# Reading an antibody interface with a DUF2513 protein

A lysine at the end of a helix marked this site on the DUF2513 domain-containing protein from Macrococcus, offering a positive charge beside a group of aromatic side chains. The binder was an antibody Fv. None of these antibodies was made or assayed; all structures and outcomes were computed.

Target sequence: MELNRELLIFILQTINLHQSNQLSLEQLKTLTVNQFSNVSEELFISHFNHLSDKCYLTYHNTLEGNDRYIYDLGLTFYGATALRQHISNRQFK

Starting antibody: VH: QVQLQQSGDDLVKPGASVKLSCKASGYNFKGYFMDWIKQRPGQGLEWIGRIDPDLLVRYYNEIFKGKATLTVDISSSTAYIQLSSLSSEDSAVYFCARAEGKYLSMAYWGQGTSVTVSS VL: DIQMTQSPASLSASVGETVTITCRTSGDVKYYLAWYQQKQGKSPQLLVYNTDNLADGVPSRFSGSGSVTQYTLKISSLQPEDFGNYYCQHNKNIPATFGGGTKVEIK

This is the structural model for those sequences.
């Protein structure tokens, strides 16, 4: 599945803006779908997992039956640094 | 199978620059960080830096800023390190390694490239 | 920068002995700690990640433990193929510093 850089950055930005408010994966998905009208749940999850697998994200998870519940989303040092480098490059040209 | 094939050893003169390559195969190149590690003869491992080939984010050990430049060519799945203003202290083996998972462990390493700086 | 103090710098042990290598960190690395083995002239090989998870194909005689600022690699029943250098590394932040190494020699 091809990675979309703008989607990855949006996820990082959204977590950064909401991480002190106990952001859940379902809330992040809703915010992402509202911003990107052509993003499927499968595409969203693949991008979330990509960031998680690169040590960009922190979160807690629990299982309720066969369902995984992910909450308290935040950025690691690496995720925060990635976002700062991106924002600095775009906003200063 | 995941493989990291590094370029051949180099003999270079002081003051020159060298660009080393690390060709990745067997996985989604954009999916993982690539790290570079230096090892001087008879010495330990020294972390140089890390590049995200997708977001093009670079993390440098401060002591290598200005010395090392990390780049990638996504179309060829190749990572590069450029070492500038070479001196005898830069004579070492240079490894690439794929950092993976949320703990950034390096299970896959290139074979290393030996750089020798001599007058 | 998080400083990594690895001890001992070298040790000699007989086949069948148990040895312990310690890595102390100057700050909490939150279990982001790995151990590598490097044999003479070869690339490093991952042994342990996330403090206590064995990498694939690593014999069960290797184990990791620790928390906060003190981490340990234990090699039980030392074998002739275990001689070489051992390094810890953290990935909590940058630089992702390696320890100074421990040379293990088999008597």
């Amino acid at each position: 599945m091809e990675l979309n850089r703008e989607l990855l950055i949006f996820i990082l930005q959204t977590i950064n803006l909401h991480q002190s408010n106990q952001l859940s994966l379902e809330q992040l998905k809703t915010l992402t779908v509202n911003q990107f009208s052509n993003v499927s749940e499968e595409l969203f999850i693949s991008h979330f997992n990509h960031l998680s697998d690169k040590c960009y994200l922190t979160y807690h998870n629990t299982l309720e039956g066969n369902d995984r519940y992910i909450y308290d989303l935040g950025l690691t040092f690496y995720g925060a640094t990635a976002l700062r480098q991106h924002i600095s490059n775009r906003q200063f040209k | 199978q995941v493989q990291l094939q590094q370029s051949g050893d180099d003999l270079v003169k002081p003051g020159a620059s060298v660009k080393l390559s690390c060709k990745a195969s067997g996985y989604n190149f954009k999916g993982y960080f690539m790290d570079w590690i230096k090892q001087r003869p008879g010495q330990g491992l020294e972390w140089i830096g890390r590049i995200d080939p997708d977001l093009l984010v670079r993390y440098y050990n401060e002591i290598f800023k200005g010395k090392a430049t990390l780049t990638v060519d996504i179309s060829s799945s190749t990572a590069y390190i450029q070492l500038s203003s070479l001196s005898s202290e830069d004579s070492a083996v240079y490894f690439c390694a794929r950092a993976e998972g949320k703990y950034l462990s390096m299970a896959y390493w290139g074979q290393g490239t030996s750089v020798t700086v001599s007058s | 920068d998080i400083q990594m103090t690895q001890s001992p710098a070298s040790l000699s042990a007989s086949v069948g002995e148990t040895v312990t290598i310690t890595c102390r960190t100057s700050g909490d690395v939150k279990y982001y700690l790995a151990w590598y083995q490097q044999k003479q002239g070869k690339s490093p090989q991952l042994l342990v990640y996330n403090t206590d998870n064995l990498a694939d194909g690593v014999p069960s005689r290797f184990s990791g433990s620790g928390s906060v600022t003190q981490y340990t690699l234990k090699i039980s029943s030392l074998q002739p193929e275990d001689f070489g250098n051992y390094y810890c590394q953290h990935n909590k932040n940058i630089p992702a510093t390696f320890g100074g190494g421990t040379k293990v020699e088999i008597k």

Numbering ran sequentially along each chain, without an antibody scheme. In the starting model, the heavy chain surrounded that lysine, target Lys54, and nearby Tyr56. The light chain met target Phe77, and both chains reached Cys55 and Tyr78. Each variant was compared with the current lead, the best design up to that point, and its substitutions were carried forward only if it improved on that lead.

## The loops around target Lys54 and Tyr78

The first variant carried heavy-chain E100D/G101S/L104S in CDR-H3. Glu100 had grazed target Asp53, Gly101 had made a backbone-to-backbone hydrogen bond with it, and Leu104 had rested on target Cys55 and Tyr78. In the model, this looked like a far worse binder than the starting design. Ser101 only brushed the target, Asp100 and Ser104 made no lasting contact, and light-chain hydrogen bonds to target Tyr78 disappeared. Glycine allows unusual backbone angles, so replacing it may have reshaped the loop.

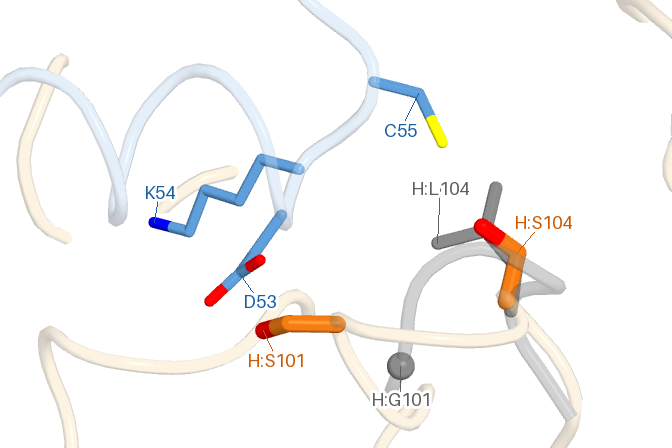
Heavy-chain G101S/L104S near target Asp53, Lys54 and Cys55, with the old binder laid onto the new pose, old side chains gray, new ones orange and target residues blue. Dashes in these pictures mark polar contacts in a single prediction; only those that persist from model to model count as bonds in the text.

Next came heavy-chain Y32S/F33Y with light-chain N91I. Tyr32 had skimmed target Lys54, Phe33 had lain against Lys54 and Tyr56, and the Asn91 backbone had hydrogen-bonded to target Tyr78. Predicted affinity stayed about level. Tyr33 kept the packing and added hydrogen bonds to target Tyr56 and the Lys54 backbone, while Ile91 preserved the backbone bond. New hydrogen bonds may merely repay the cost of displacing water.

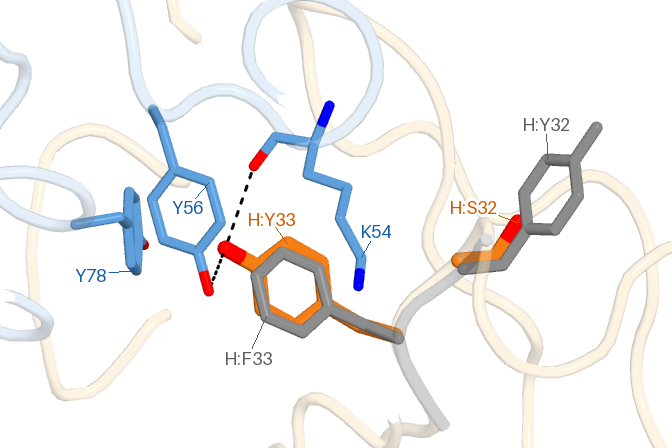
Heavy-chain Y32S/F33Y beside target Lys54, Tyr56 and Tyr78.

Heavy-chain Y59R/K102R replaced a CDR-H2 tyrosine that lay against target Tyr78 and Thr81 and bonded to the Tyr78 backbone, plus a lysine at the fringe of target Ser52, Asp53 and Cys55. The model estimated that binding was greatly diminished, and no reliable pose emerged. Losing the well-seated aromatic ring seemed the likelier cause.

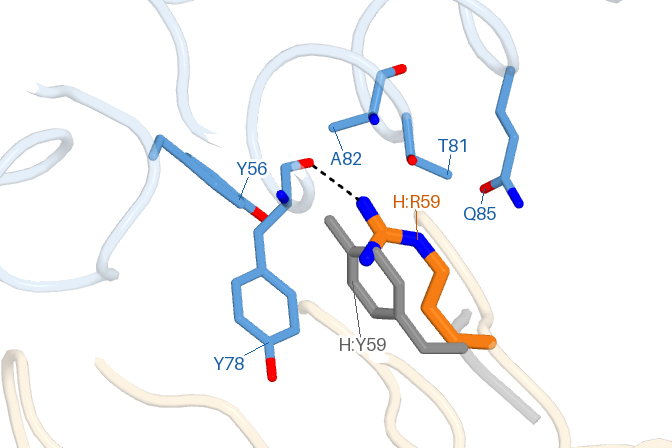
Heavy-chain Y59R with target Tyr56, Tyr78 and Thr81.

Heavy-chain K102Y/L104W with light-chain N91V changed that fringe lysine, the leucine on target Cys55 and Tyr78, and the asparagine whose backbone bonded to Tyr78. What this produced was much weaker predicted binding. The antibody could not be placed with confidence, so crowding by the new CDR-H3 rings remained a guess.

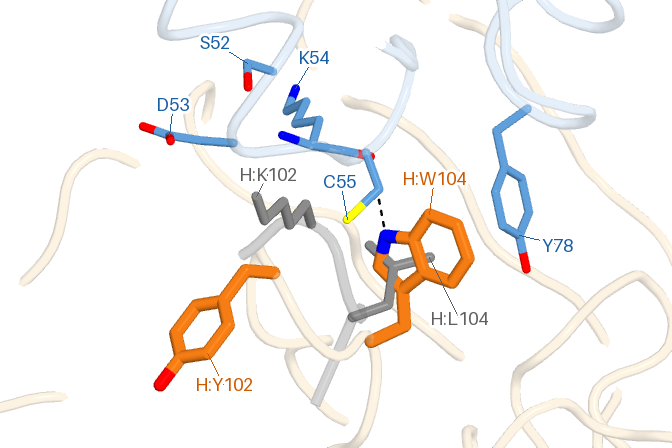
Heavy-chain K102Y/L104W near target Asp53, Cys55 and Tyr78.

Heavy-chain D52Q came with light-chain N91M/I94L. Asp52 had pressed against target Lys54, forming a salt bridge with it and a hydrogen bond with Tyr56; Asn91 and Ile94 had met target Tyr78 and Phe77, respectively. The computed binding outlook was strongly negative, with no dependable pose. Glutamine is longer and neutral, and probably could not replace the carboxylate facing the lysine.

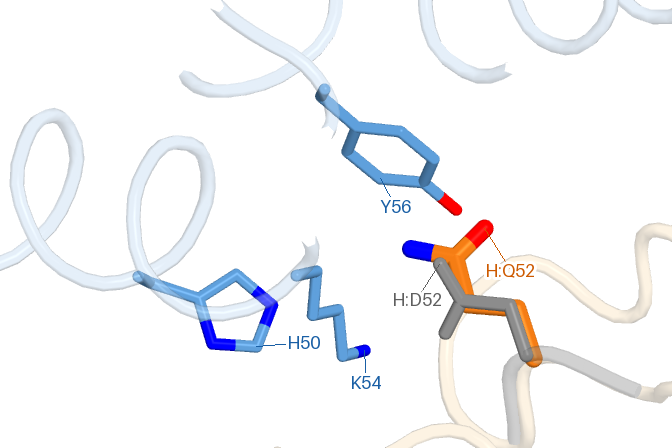
Heavy-chain D52Q, laid onto the earlier pose, with target His50, Lys54 and Tyr56.

In heavy-chain N28T/F33W with light-chain A96S, the main contact changed was Phe33, on target Lys54 and Tyr56. Asn28 had grazed target Leu3, and Ala96 had no regular partner. The variant looked like a worse binder in the model. Trp33 kept the packing and bonded to the target Lys54 backbone, heavy-chain Tyr59 gained a bond to the target Ala82 backbone, and Thr28 and Ser96 made no stable contact. These contacts did not explain the decline.

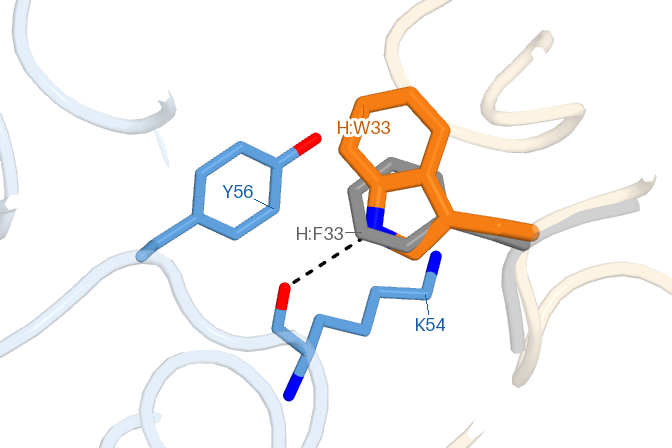
Heavy-chain F33W against target Lys54 and Tyr56.

Heavy-chain G101A/K102R/L104I changed the glycine bonded to target Asp53, the fringe lysine and the leucine on target Cys55 and Tyr78. Predicted affinity fell. Arg102 took over the backbone bond and added a salt bridge to target Asp53, against which Ala101 packed. However, Ile104 left target Tyr78 for Lys54, and light-chain Asn91 and Asn93 lost their bonds to Tyr78. A local gain apparently came at the neighbouring chain's expense.

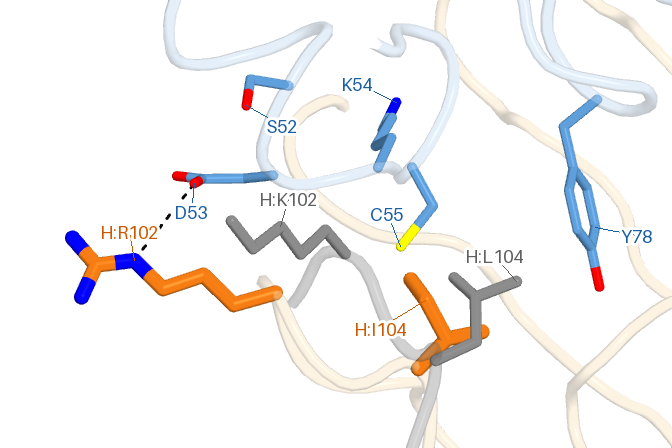
Heavy-chain K102R/L104I with target Asp53, Lys54, Cys55 and Tyr78.

Heavy-chain D52F/V57P/Y59G altered the CDR-H2 residues facing target Lys54, Ala82 and Tyr78, respectively. Estimated binding dropped sharply, and the pose was uncertain. Removing a charge and a tyrosine ring while constraining the backbone with proline offered several plausible causes.

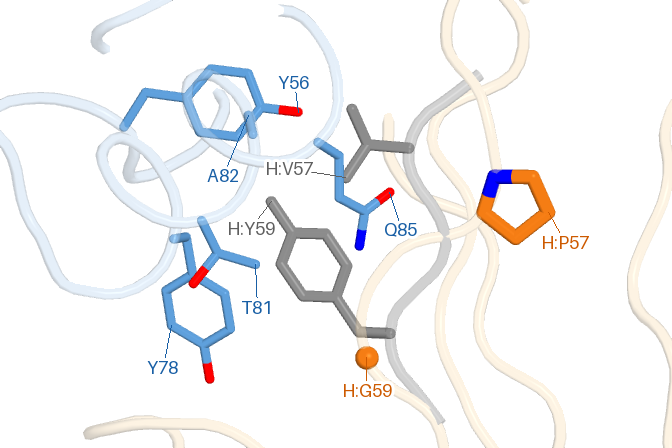
Heavy-chain V57P/Y59G, laid onto the earlier pose, near target Tyr78, Thr81 and Ala82.

## Where both chains met target Cys55 and Tyr78

Heavy-chain K102R was then paired with light-chain Y32W. The lysine had been marginal, while the CDR-L1 tyrosine had leaned on target Cys55. The pair produced tighter predicted binding and became the current lead. Trp32 spread across target Cys55, Thr76 and Tyr78, whereas Arg102 had no persistent contact. The broader ring was a plausible explanation, although neither substitution was tried alone.

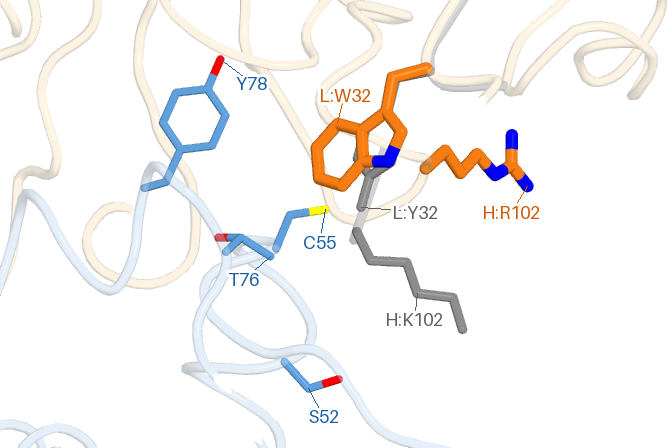
Light-chain Y32W and heavy-chain K102R with target Cys55, Thr76 and Tyr78.

Heavy-chain K30T/L104G came with light-chain N91S. Lys30 and Asn91 had bonded through their backbones to target Lys54 and Tyr78, respectively, and Leu104 had covered target Cys55 and Tyr78. The predicted binding outlook was roughly neutral. The backbone bonds survived, and although Gly104 scarcely reached target Cys55, heavy-chain Phe33 and Gly101 picked up contacts there. That adjustment may have made the leucine dispensable in this lead.

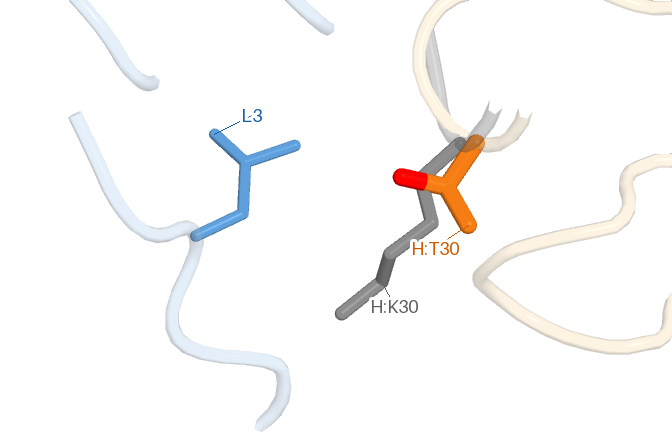
Heavy-chain K30T near target Leu3.

Heavy-chain R50L/Y103V replaced an arginine hydrogen-bonded to target Tyr78 and a tyrosine glancing off target Cys55. The modelled variant looked like a far worse binder than the current lead, and had no trustworthy pose. Leucine's side chain cannot donate a hydrogen bond, but the loss could also have reflected disturbed packing within the antibody.

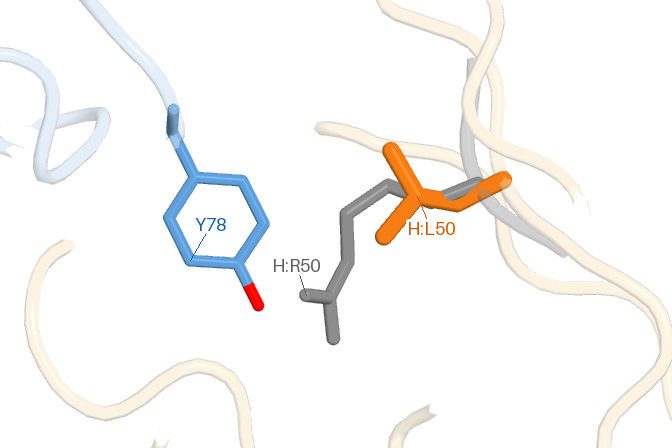
Heavy-chain R50L beside target Tyr78.

## The surroundings of target Lys54 and Tyr56

Heavy-chain D52W/D54W/Y59F changed the salt-bridge partner of target Lys54, an aspartate bonded to target Arg5 and His50, and the tyrosine on target Phe77, Tyr78 and Thr81. The result was a large loss of predicted affinity, without a settled pose. Bulky tryptophans probably suited this polar patch poorly.

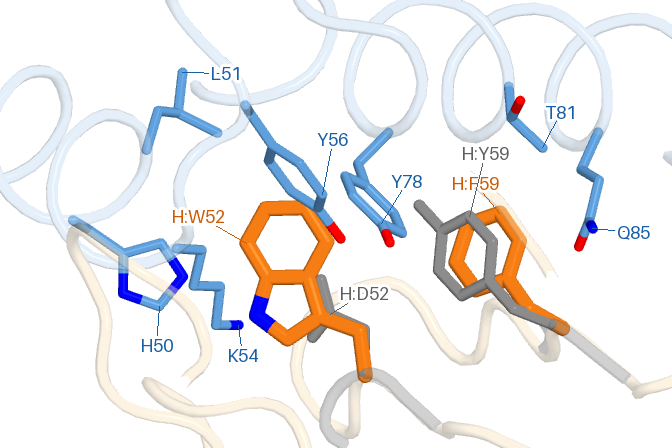
Heavy-chain D52W/Y59F, laid onto the earlier pose, with target His50, Lys54, Tyr56 and Tyr78.

Heavy-chain F33G with light-chain K92H replaced the ring on target Lys54 and Tyr56 and a lysine skirting target Phe77 and Tyr78. The model estimated greatly diminished binding and could not position the antibody reliably. Glycine may have left a gap where phenylalanine, tyrosine and tryptophan had all supplied packing.

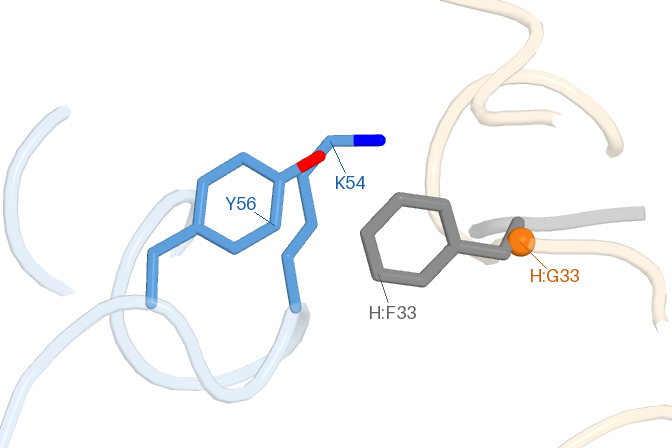
Heavy-chain F33G beside target Lys54 and Tyr56.

Heavy-chain D52W/L104I changed the aspartate engaging target Lys54 and Tyr56 and the leucine on target Cys55 and Tyr78. This produced much weaker predicted binding and an unresolved pose. Both substitutions had appeared in poorer variants, but the missing carboxylate was again a reasonable suspect.

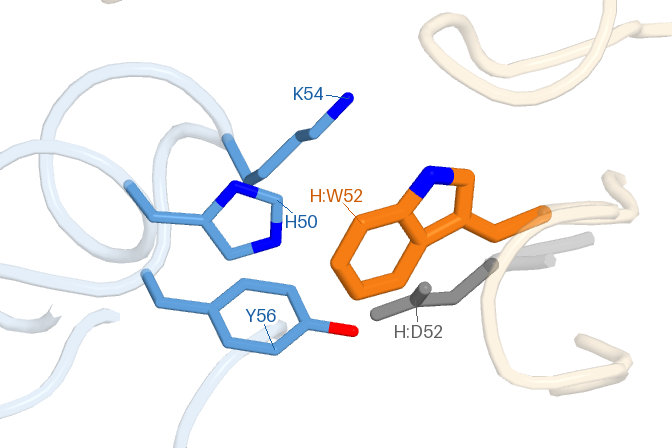
Heavy-chain D52W with target His50, Lys54 and Tyr56.

## Across the centre and rim of the site

In heavy-chain G31S/R58L/E100S, the old glycine had lightly touched target His50 and Lys54, the arginine's backbone had bonded to target Gln85, and the glutamate had grazed target Asp53 and Cys55. The computed binding outlook was positive, and this became the current lead. The contacts were essentially unchanged and offered no explanation. Removing a negative charge near target Asp53 may have eased repulsion.

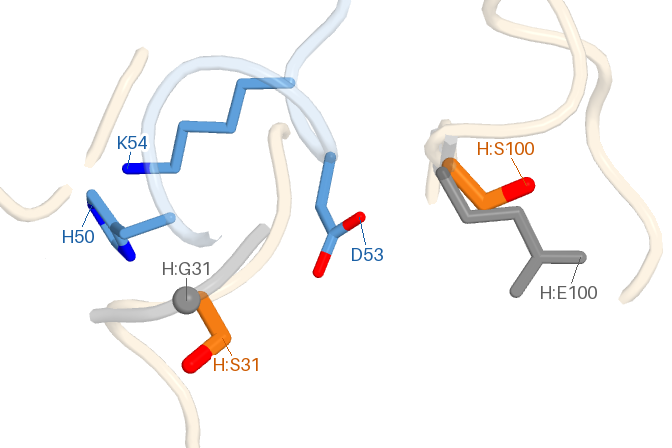
Heavy-chain G31S/E100S near target His50, Asp53 and Lys54.

Heavy-chain D52A/L56F came with light-chain K92Q. Asp52 had held target Lys54 and Tyr56, Leu56 had skimmed target Arg5 and Gln85, and Lys92 had bordered target Phe77 and Tyr78. The variant looked like a far worse binder in the model. Ala52 hardly touched the target, Phe56 settled on target Arg5, and Gln92 stayed peripheral. Heavy-chain Asp54 took over the bonds to target Lys54 and Tyr56, but it and heavy-chain Lys30 lost their backbone bonds. A carboxylate supplied from another position was apparently no equivalent.

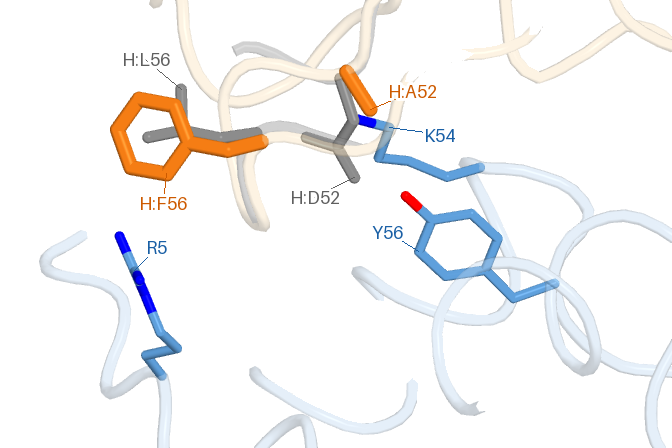
Heavy-chain D52A/L56F with target Arg5, Lys54 and Tyr56.

Heavy-chain F33L was combined with light-chain Y31S/I94T. Phe33 had rested on target Lys54 and Tyr56, Ile94 on target Phe77, and Tyr31 had no consistent contact. Predicted affinity rose, making this the current lead. Leu33 and Thr94 kept their predecessors' partners, Ser31 remained unengaged, and heavy-chain Leu55 lost its packing against target Tyr56. The contacts did not account for the gain, though leucine may have fitted position 33 more comfortably than a ring.

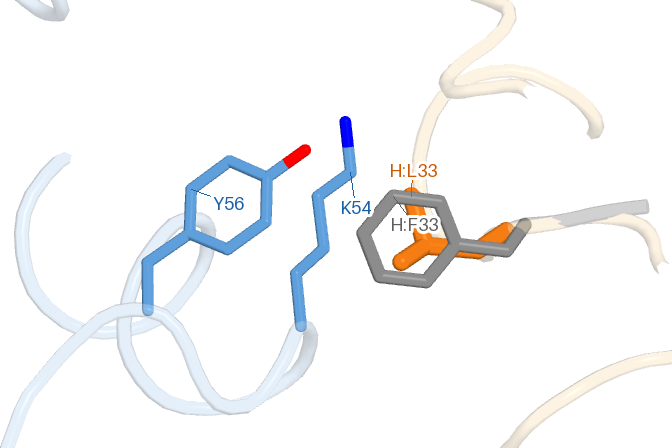
Heavy-chain F33L against target Lys54 and Tyr56.

Heavy-chain L56F/V57L came with light-chain K92T. Val57 had sat on target Thr81 and Ala82, while Leu56 had bordered target Arg5 and Gln85, and Lys92 target Phe77 and Tyr78. The model estimated that binding diminished. Leu57 traded target Thr81 for Gln85, Phe56 and Thr92 stayed marginal, and light-chain Thr94 gained packing against target Tyr78. The longer leucine may have fitted the helix less well, though Phe56 could also have contributed.

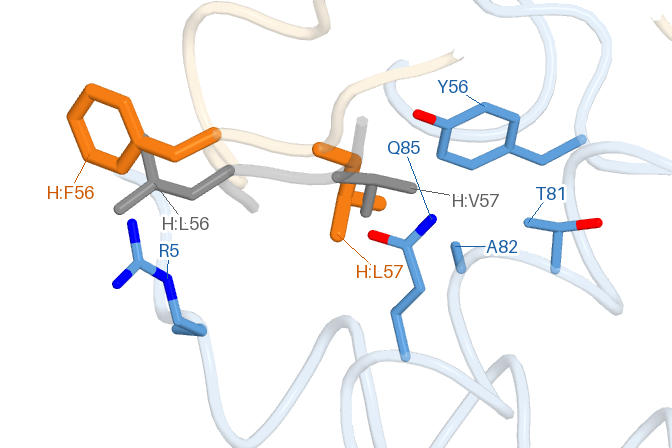
Heavy-chain L56F/V57L near target Arg5, Thr81, Ala82 and Gln85.

## The whole interface

The best design was the lead formed by heavy-chain F33L with light-chain Y31S/I94T. Altogether it carried heavy-chain G31S/F33L/R58L/E100S/K102R and light-chain Y31S/Y32W/I94T. It was predicted to bind far better than the start, with a confidently modelled interface.

Final antibody: VH: QVQLQQSGDDLVKPGASVKLSCKASGYNFKSYLMDWIKQRPGQGLEWIGRIDPDLLVLYYNEIFKGKATLTVDISSSTAYIQLSSLSSEDSAVYFCARASGRYLSMAYWGQGTSVTVSS VL: DIQMTQSPASLSASVGETVTITCRTSGDVKSWLAWYQQKQGKSPQLLVYNTDNLADGVPSRFSGSGSVTQYTLKISSLQPEDFGNYYCQHNKNTPATFGGGTKVEIK

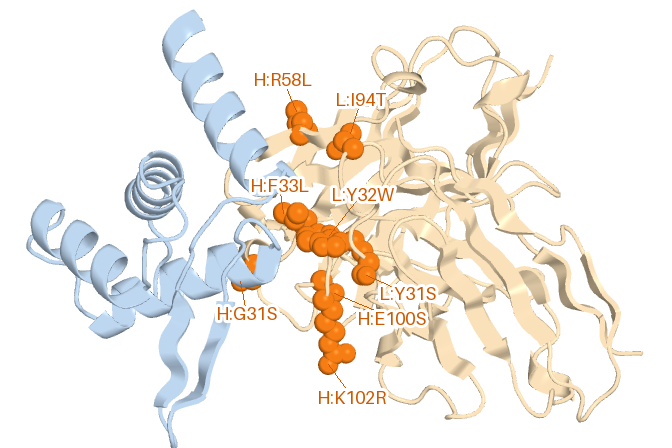
The final complex, with the target pale blue, the antibody pale orange and side chains that differ from the start as orange spheres.

Because substitutions always came in groups, preferences at single positions remained inferences. Around target Lys54 and Tyr56, the predictions favored a short acidic side chain at heavy-chain 52 and a moderately sized hydrophobic one at heavy-chain 33. Around target Cys55 and Tyr78, they favored heavy-chain Arg50 and Tyr59, a broad ring at light-chain 32, and intact backbone bonds from light-chain 91 and 93. Flexible heavy-chain Gly101 and neutral Ser100 suited the region by target Asp53, and compact heavy-chain Val57 suited the helix at target Ala82.

The predictions argued against replacing heavy-chain Arg50, Asp52, Tyr59 or Gly101, against glycine or tryptophan at heavy-chain 33, and against gaining a new contact at the cost of the backbone hydrogen bonds already seating the loops.